# Mutating a minibinder along the strand edge of an Aha1-like domain

The surface this binder covers is an exposed β-strand near the target's N-terminus, flanked by a helix and neighbouring strands. The target is a bacterial Activator of Hsp90 ATPase homologue 1/2-like C-terminal domain-containing protein. All structures and binding effects here are computed, not measured.

Target: MNQNLIMKKNISIQTSISKVWNALIDPEVIKLYLFGTQAISDWKEGSSIIFTGVWNGKEYKDHGTILKLEKEKMFRYNYWSSFSGVANIPENYSILTFELKPEGNFTSLSLTQENFPNPAAYEHSDVGWNQALNILKENLEK

Starting 64-residue minibinder: MNKYIMASLGTYKNEDGEPVAILSIFDKGEVVLRLKAITSDEKDKKGIKELEKLYEEIIKLINQ

Computed backbone of the complex, before any changes:
């Protein structure tokens, strides 16, 4: 287990904090920046969150639990993927944290992901979120 | 204020167990700067700490 793998990203988005927050928890918006991924949850702390879609013609289903949901401040969930190659046990879940801060007419979005089970999971997430955050920013700044 | 910039920092250990930090700056989805620090000495992580500090300074700048 390589617990030293940590990913941090920050992007400034010229829109309101409420619109950025909605983009984190609205399945229709999530689908736009996460490559068609469907997010399914009751959107409460302790609820499951499921991410499903198709990649290279194959269906995937990743899941986790919402750990923190503070409107327009923080959204945190743990996350496991069958693509990770590791057992579905709590020790192998990574943790994603989104934090929002208002800055005048902009919103600062910080993403941290930690406790990756292996380097391949880190690389997949790193590349994917670089692209996803760019799409999110472009979509919200239209 | 530069509304197109994203900052990314990754910290990990490579295949040889050596601490690594990679700082990347993107403009409009394109990488425009990438800095890598690596050390073979767990006692001397100065370069890695400097990239972590630089990341924090950059995110302050892009959010002004």
């Amino acid at each position: 287990m390589n617990q030293n793998l940590i990913m941090k990203k920050n992007i400034s988005i010229q829109t309101s904090i409420s619109k950025v927050w909605n983009a984190l928890i609205d399945p229709e918006v999530i689908k736009l920046y996460l490559f068609g991924t469907q997010a399914i949850s009751d959107w409460k702390e302790g609820s499951s969150i499921i991410f499903t879609g198709v990649w290279n013609g194959k269906e995937y289903k990743d899941h986790g639990t919402i750990l923190k949901l503070e409107k327009e401040k923080m959204f945190r969930y743990n996350y496991w993927s069958s693509f990770s190659g590791v057992a579905n046990i709590p020790e192998n879940y990574s943790i994603l944290t989104f934090e929002l801060k208002p800055e005048g007419n902009f919103t600062s979005l910080s993403l941290t992901q930690e406790n990756f089970p292996n380097p391949a999971a880190y690389e997949h997430s790193d590349v994917g979120w670089n692209q996803a955050l760019n799409i999110l920013k472009e979509n919200l700044e239209k | 204020m530069n509304k197109y910039i994203m900052a990314s920092l990754g910290t990990y250990k490579n295949e040889d167990g050596e601490p690594v930090a990679i700082l990347s700056i993107f403009d409009k989805g394109e990488v425009v700067l990438r800095l890598k620090a690596i050390t073979s000495d767990e006692k001397d992580k100065k370069g890695i700490k400097e990239l972590e500090k630089l990341y924090e300074e950059i995110i302050k700048l892009i959010n002004q």

The binder's first strand pairs with the target's through backbone hydrogen bonds. Each variant mutates the template, the best binder so far.

## Ile5→Thr/Ile62→Pro

Ile5, on the binder's first strand, grazes target residues 10–12, while helix residue Ile62 rests on target Asn10. With both mutations, predicted affinity climbs, and this becomes the template. Thr5 meets target Lys137 and Pro62 makes no lasting contact, though neither effect is isolated.

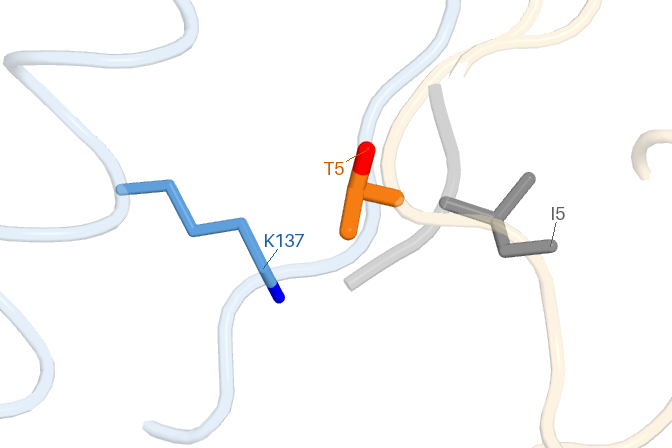
Ile5→Thr beside target Lys137, with the old side chain gray, the new orange and target residues blue. Dashes in these pictures mark polar contacts in a single prediction; the description keeps to bonds found in a majority of the models.

## Tyr12→Asn/Phe26→Asp/Lys28→Arg/Asn63→Gln

Strand residues Tyr12 and Phe26 cover target Leu5, Tyr122 and Asn130. Loop residue Lys28 grazes target Asn134, and helix residue Asn63 contacts target Glu103 and Phe106. These mutations are expected to lower affinity sharply. No reliable pose emerges, plausibly because small polar groups cannot replace aromatic packing.

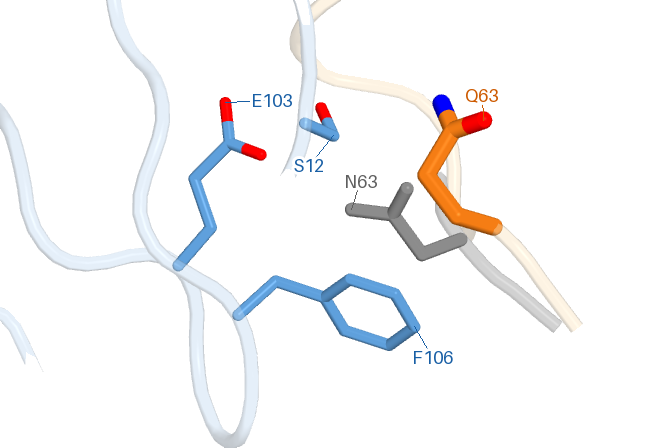
Asn63→Gln, overlaid on the template's pose, near target Ser12, Glu103 and Phe106.

## Leu9→Phe/Ile22→Val/Lys28→Arg/Asn63→Lys

First-strand Leu9 pairs with target Lys8, while second-strand Ile22 has no steady partner. Lys28 grazes target Asn134, and Asn63 hydrogen-bonds to target Glu103. The change is predicted to be neutral, so the template stays. Lys63 and Glu52 form salt bridges with target Glu103 and Lys8, perhaps too exposed to water to add much.

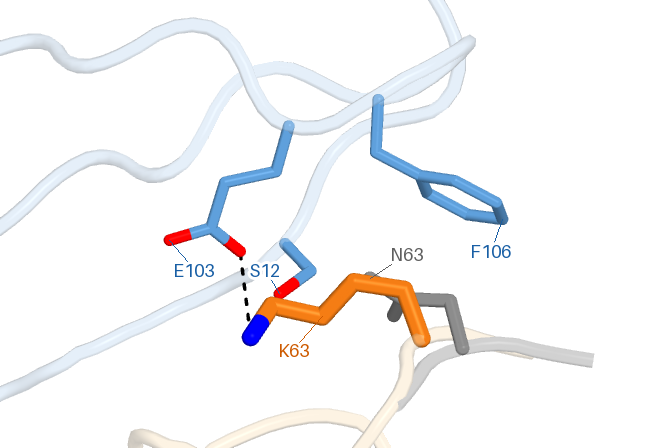
Asn63→Lys with target Ser12, Glu103 and Phe106.

## Lys3→Leu/Ser8→Asp/Gly29→His

In the loops, Lys3 bonds to target Ser12 and Glu103, and Gly29 skims target Asn134. First-strand Ser8 hydrogen-bonds to target Lys9. As modelled, this mutant looks like a step backward. Asp8 gains a salt bridge to target Lys9 but approaches target Asp126; that repulsion and Lys3's lost bonds may outweigh the gain.

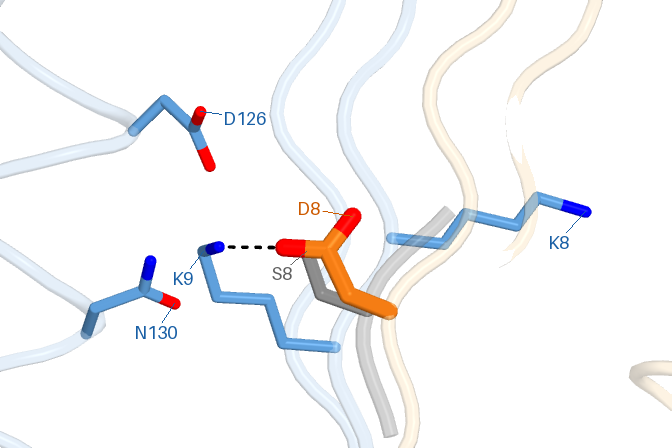
Ser8→Asp with target Lys9, Asp126 and Asn130.

## Thr5→Val/Met6→Ile/Ser8→Thr/Leu9→Arg

Along the first strand, Thr5, Ser8 and Leu9 touch target Lys137, Lys9 and Lys8, while Met6 nestles against target Ile11, Asn130 and Leu133. Against the template, this variant is a far weaker predicted binder. It has no dependable pose; isoleucine may lack methionine's reach, and arginine may repel target Lys8.

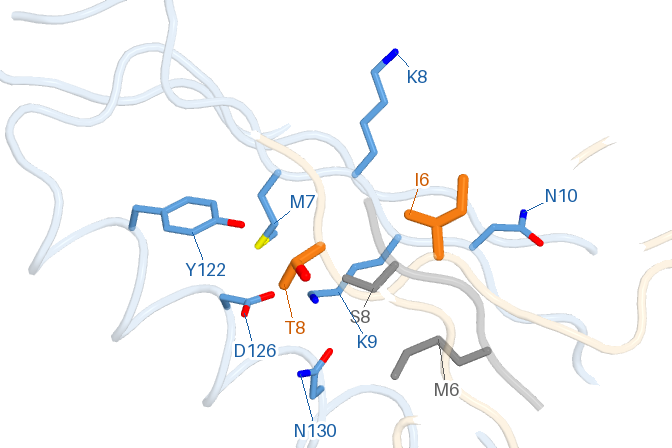
Ser8→Thr/Met6→Ile, overlaid on the template's pose, near target Lys9, Asn10 and Asn130.

## Tyr4→Trp/Ala7→Val/Ser8→Asp

Loop residue Tyr4 brushes target Asn10, strand residue Ala7 pairs with its backbone, and Ser8 bonds to target Lys9. Here, predicted affinity plunges. The binder's placement becomes uncertain, possibly through crowding at the strand pairing and repulsion from target Asp126.

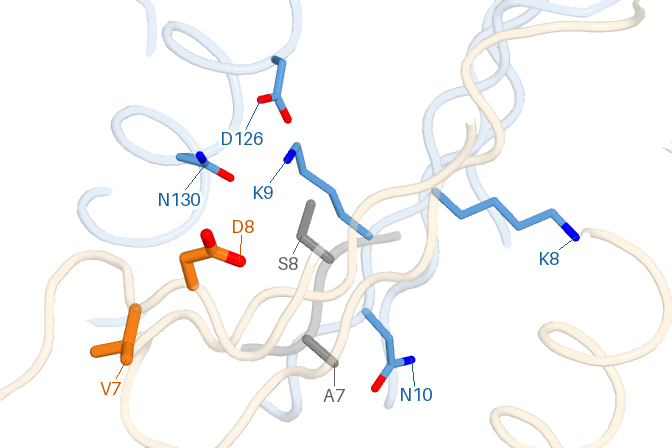
Ser8→Asp/Ala7→Val, overlaid on the template's pose, near target Lys9, Asn10 and Asp126.

## Asn14→Thr/Pro62→Ile

Neither Asn14, ending the first strand, nor helical Pro62 steadily touches the target. These mutations are expected to leave affinity intact, and the template stays. Ile62 regains target Asn10, and both it and Thr5 make backbone hydrogen bonds to target Ser12. Asn63 leaves target Glu103 and Phe106, which may offset this.

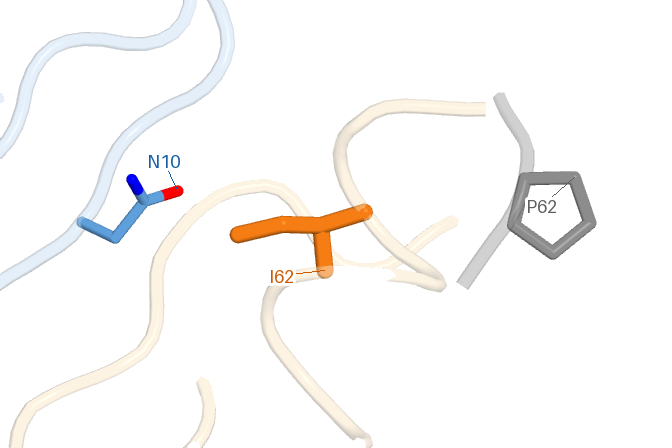
Pro62→Ile beside target Asn10, with the template overlaid on the new pose.

## Gly10→Val/Ser24→Glu/Pro62→Ile

First-strand Gly10 hardly reaches target Ile6 and Tyr122; second-strand Ser24 and helical Pro62 lack steady partners. The predictions point to a better binder, which becomes the template. Val10 packs against target Leu5 and Tyr122, Lys13 extends the pairing to target Gln3, and Ile62 again meets target Asn10. Valine suits both strands and hydrophobic surfaces, so it seems a likelier contributor than Glu24, which sits near the like charge of target Asp126.

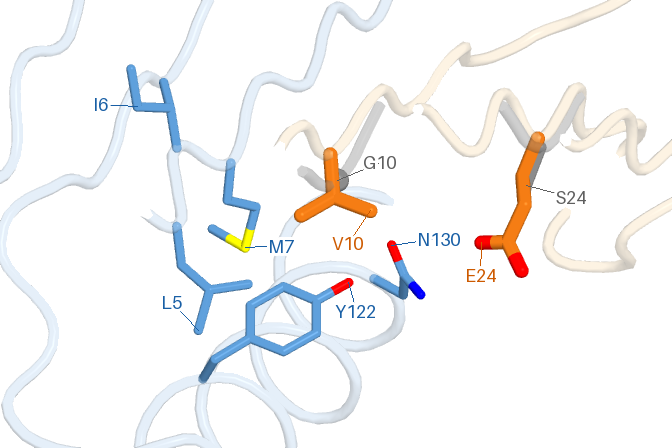
Gly10→Val/Ser24→Glu with target Leu5, Tyr122 and Asn130.

## Asn14→Asp/Glu15→Ser/Ile59→Leu

Asn14 skims the target's N-terminus, loop residue Glu15 hydrogen-bonds to target Met1, and helical Ile59 rests on target Asn10. In the model, this looks like a big step backward. Leu59 keeps its contact while Asp14 and Ser15 let go, suggesting that the hold on the N-terminus matters.

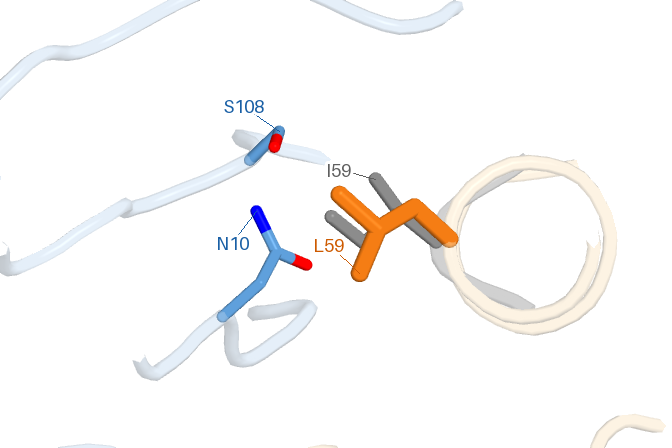
Ile59→Leu with target Asn10 and Ser108.

## Glu15→Trp/Ile59→Phe

Glu15 holds target Met1, and Ile59 lies against target Asn10. This variant is predicted to bind much more weakly than the template. No trustworthy pose remains; tryptophan may forfeit Glu15's hydrogen bond, and phenylalanine may be too bulky beneath the helix.

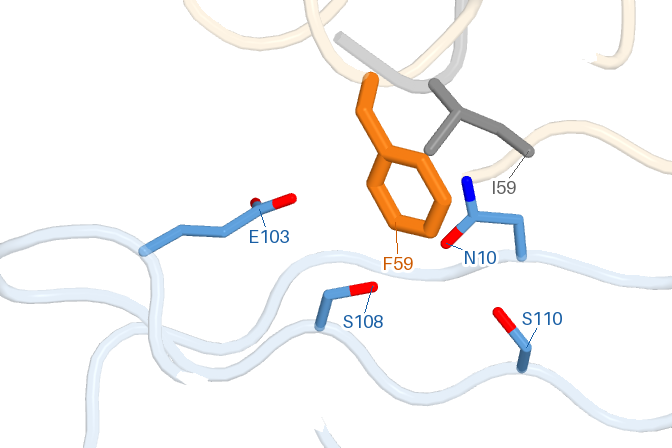
Ile59→Phe with target Asn10, Glu103 and Ser108.

## Ser8→Leu/Tyr12→Lys/Glu15→Lys/Ile59→Val

Ser8 bonds to target Lys9, Tyr12 and Glu15 cover target Met1, Asn2 and Leu5, and Ile59 touches target Asn10. With these mutations, computed affinity drops steeply. The pose shifts: Leu8 pairs with target Lys8, formerly Leu9's partner, and Met6 leaves target Ile11. The strand apparently slips by one residue, misaligning its side chains.

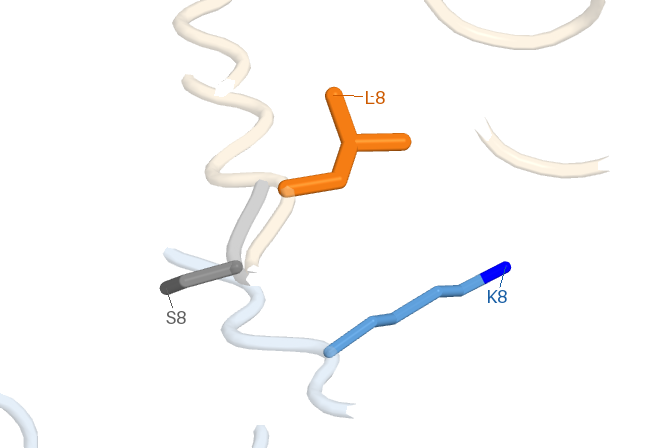
Ser8→Leu beside target Lys8, with the template overlaid on the new pose.

## Met6→Thr/Asn14→Asp

Met6 sits among target Ile11, Asn130 and Leu133, while Asn14 only skims target Met1 and Asn2. The pair is expected to lower affinity greatly. No convincing pose survives. Threonine is probably too short and polar for this patch, although Asp14 also appeared in an earlier large loss.

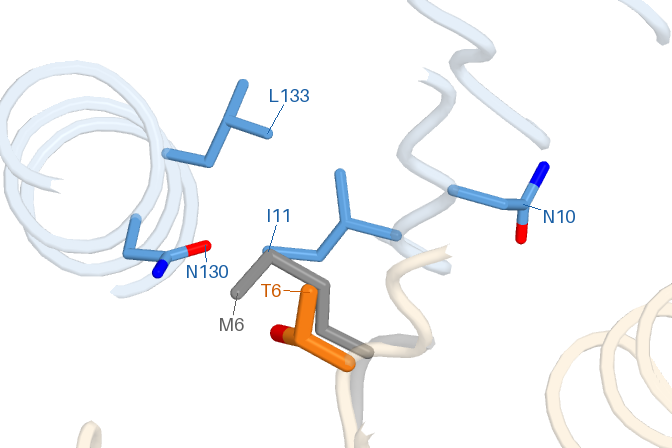
Met6→Thr with target Ile11, Asn130 and Leu133.

## Thr11→Leu/Lys13→Asn/Asn63→Tyr

First-strand Thr11 and Lys13 pair with target Ile6 and Gln3, and Asn63 hydrogen-bonds to target Asn10, Ser12 and Ser108. The prediction is a much worse binder. Its pose is unresolved, but tyrosine may disrupt the compact polar network around position 63.

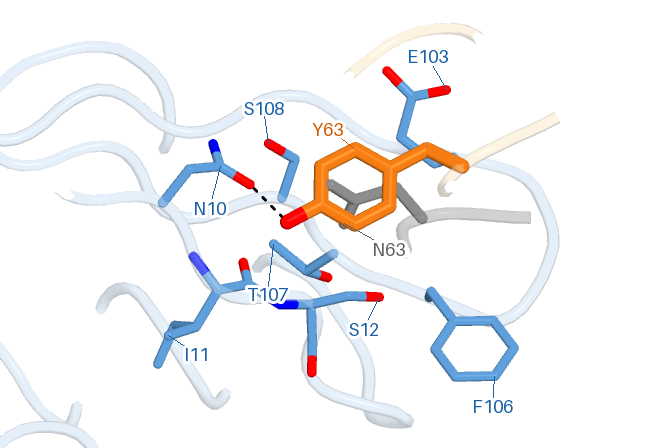
Asn63→Tyr with target Asn10, Ser12 and Ser108.

## Lys3→Leu/Tyr55→Glu/Ile59→Phe

Lys3 now just brushes target Phe106. On the helix, Tyr55 lies against target Lys8 and bonds to the nearby backbone, while Ile59 touches target Asn10. Honestly, the modelled mutant looks like a major setback. It finds no clear pose, perhaps from losing tyrosine's support and crowding position 59.

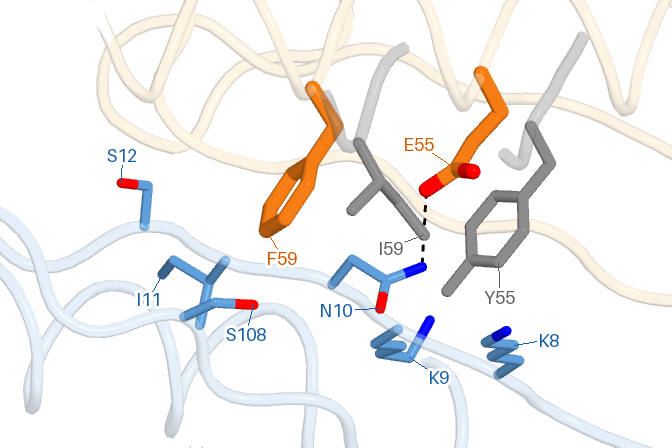
Ile59→Phe/Tyr55→Glu with target Lys8, Lys9 and Asn10.

## Ser8→Asn/Pro19→Phe/Asp27→Glu/Ile59→Val

Ser8 bonds to target Lys9 and Ile59 touches target Asn10; second-strand Pro19 and Asp27 have no steady partners. This variant is a stronger predicted binder than the template and replaces it. Asn8 lies against target Lys9 and hydrogen-bonds to target Asn130, plausibly linking the target's strand and helix without aspartate's charge. Val59 keeps its contact, while Phe19 and Glu27 gain none but could help indirectly.

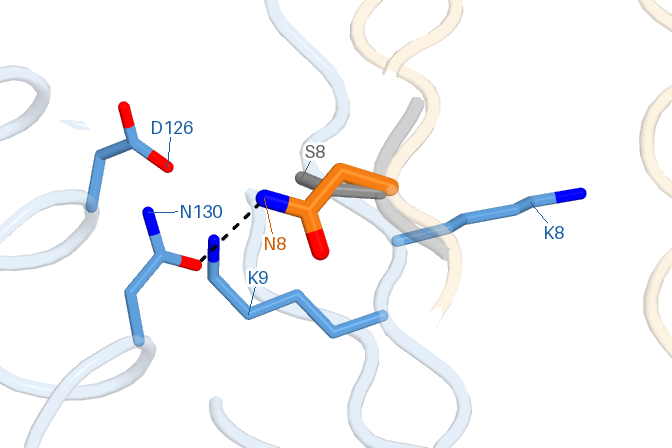
Ser8→Asn with target Lys9, Asp126 and Asn130.

## Asn8→Tyr/Asn14→Ile/Glu15→Tyr/Val59→Tyr

Asn8 bridges target Lys9 and Asn130, Asn14 and Glu15 meet the target's N-terminus, and Val59 touches target Asn10. With these substitutions, predicted affinity falls sharply. The pose is unreliable, possibly because the tyrosines overfill sites suited to smaller residues.

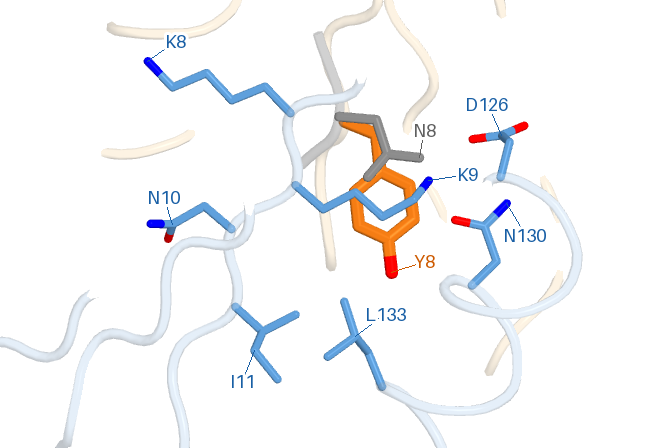
Asn8→Tyr with target Lys9, Asp126 and Asn130.

## Leu9→Phe/Glu15→Gln/Phe26→His/Lys28→Glu

Leu9, Glu15 and Phe26 contact target Lys8, Met1 and Asn130 respectively, and Lys28 grazes target Asn134. This set is expected to lower affinity severely. No credible pose results. Phe9 was tolerated in an earlier combination, so suspicion leans toward the other three.

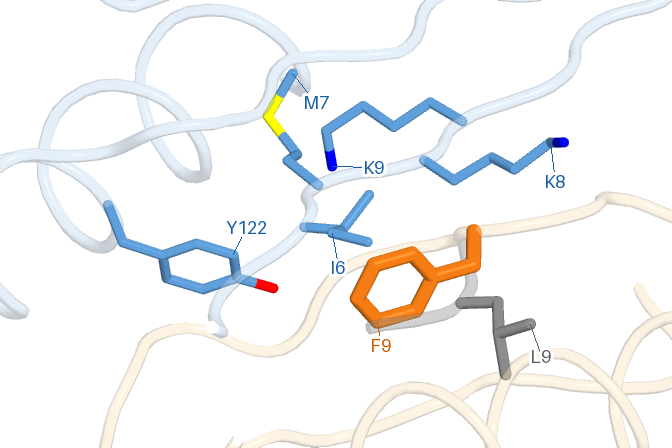
Leu9→Phe with target Ile6, Lys8 and Tyr122.

## Leu9→Phe/Gln64→Asn

Leu9 pairs with target Lys8, and the terminal Gln64 brushes target Phe106. By prediction, this is probably a worse binder. Phe9 adds packing against target Lys8, while Asn64 disengages and Ile62 loses packing with target Ser12. These contacts do not clearly explain the loss.

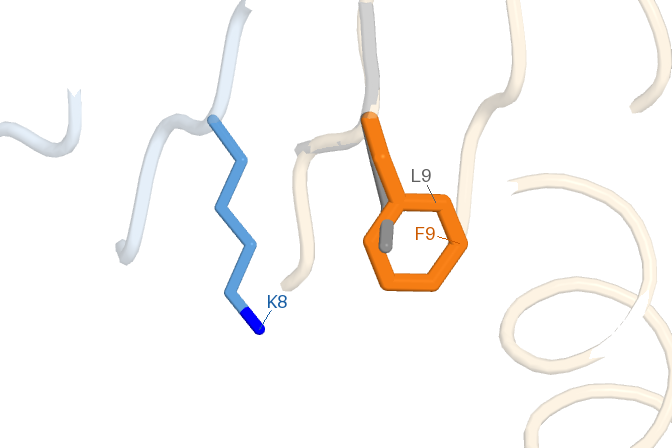
Leu9→Phe beside target Lys8.

## Asn8→Ser/Asn63→Lys

Asn8 hydrogen-bonds to target Asn130, and Asn63 to target Asn10, Ser12 and Ser108. In the model, this mutant looks like a step down. Ser8 bonds only to target Lys9, Lys63 merely rests on target Glu103, and Thr5 unpairs from target Ser12. The lost hydrogen bonds are the likely cost.

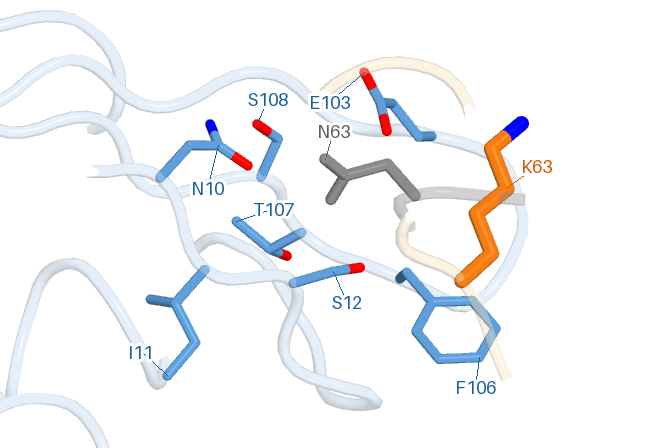
Asn63→Lys with target Asn10, Ser12, Glu103 and Ser108.

## What this target wants from a binder

The best design carries Ile5→Thr/Ser8→Asn/Gly10→Val/Pro19→Phe/Ser24→Glu/Asp27→Glu/Ile59→Val. It has a confidently modelled interface and is predicted to bind far better than the start.

Final sequence: MNKYTMANLVTYKNEDGEFVAILEIFEKGEVVLRLKAITSDEKDKKGIKELEKLYEEIVKLINQ

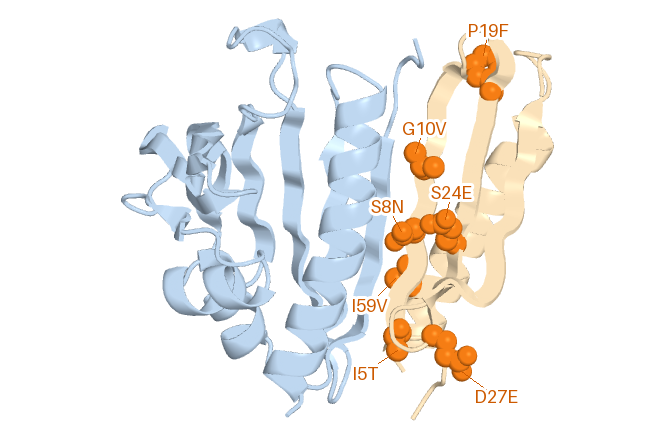
The final complex, with the target pale blue, the binder pale orange and mutated side chains as orange spheres.

The predictions favor a binder strand, residues 5–13, paired in register with target Ser12 through Gln3. It carries hydrophobic Met6 against target Ile11 and Leu133, Val10 and Tyr12 over target Leu5, and neutral, polar Asn8 reaching target Asn130. Glu15 holds the target's N-terminus, and aromatic Phe26 leans on its helix. On the binder's helix, they favor Tyr55, compact branched residues at 59 and 62, and Asn63 for hydrogen bonding.

Because mutations came in groups, the warnings are inferences: avoid aromatics at 59, bulk or negative charge at 8, and replacing Met6, Tyr12, Glu15 or Phe26.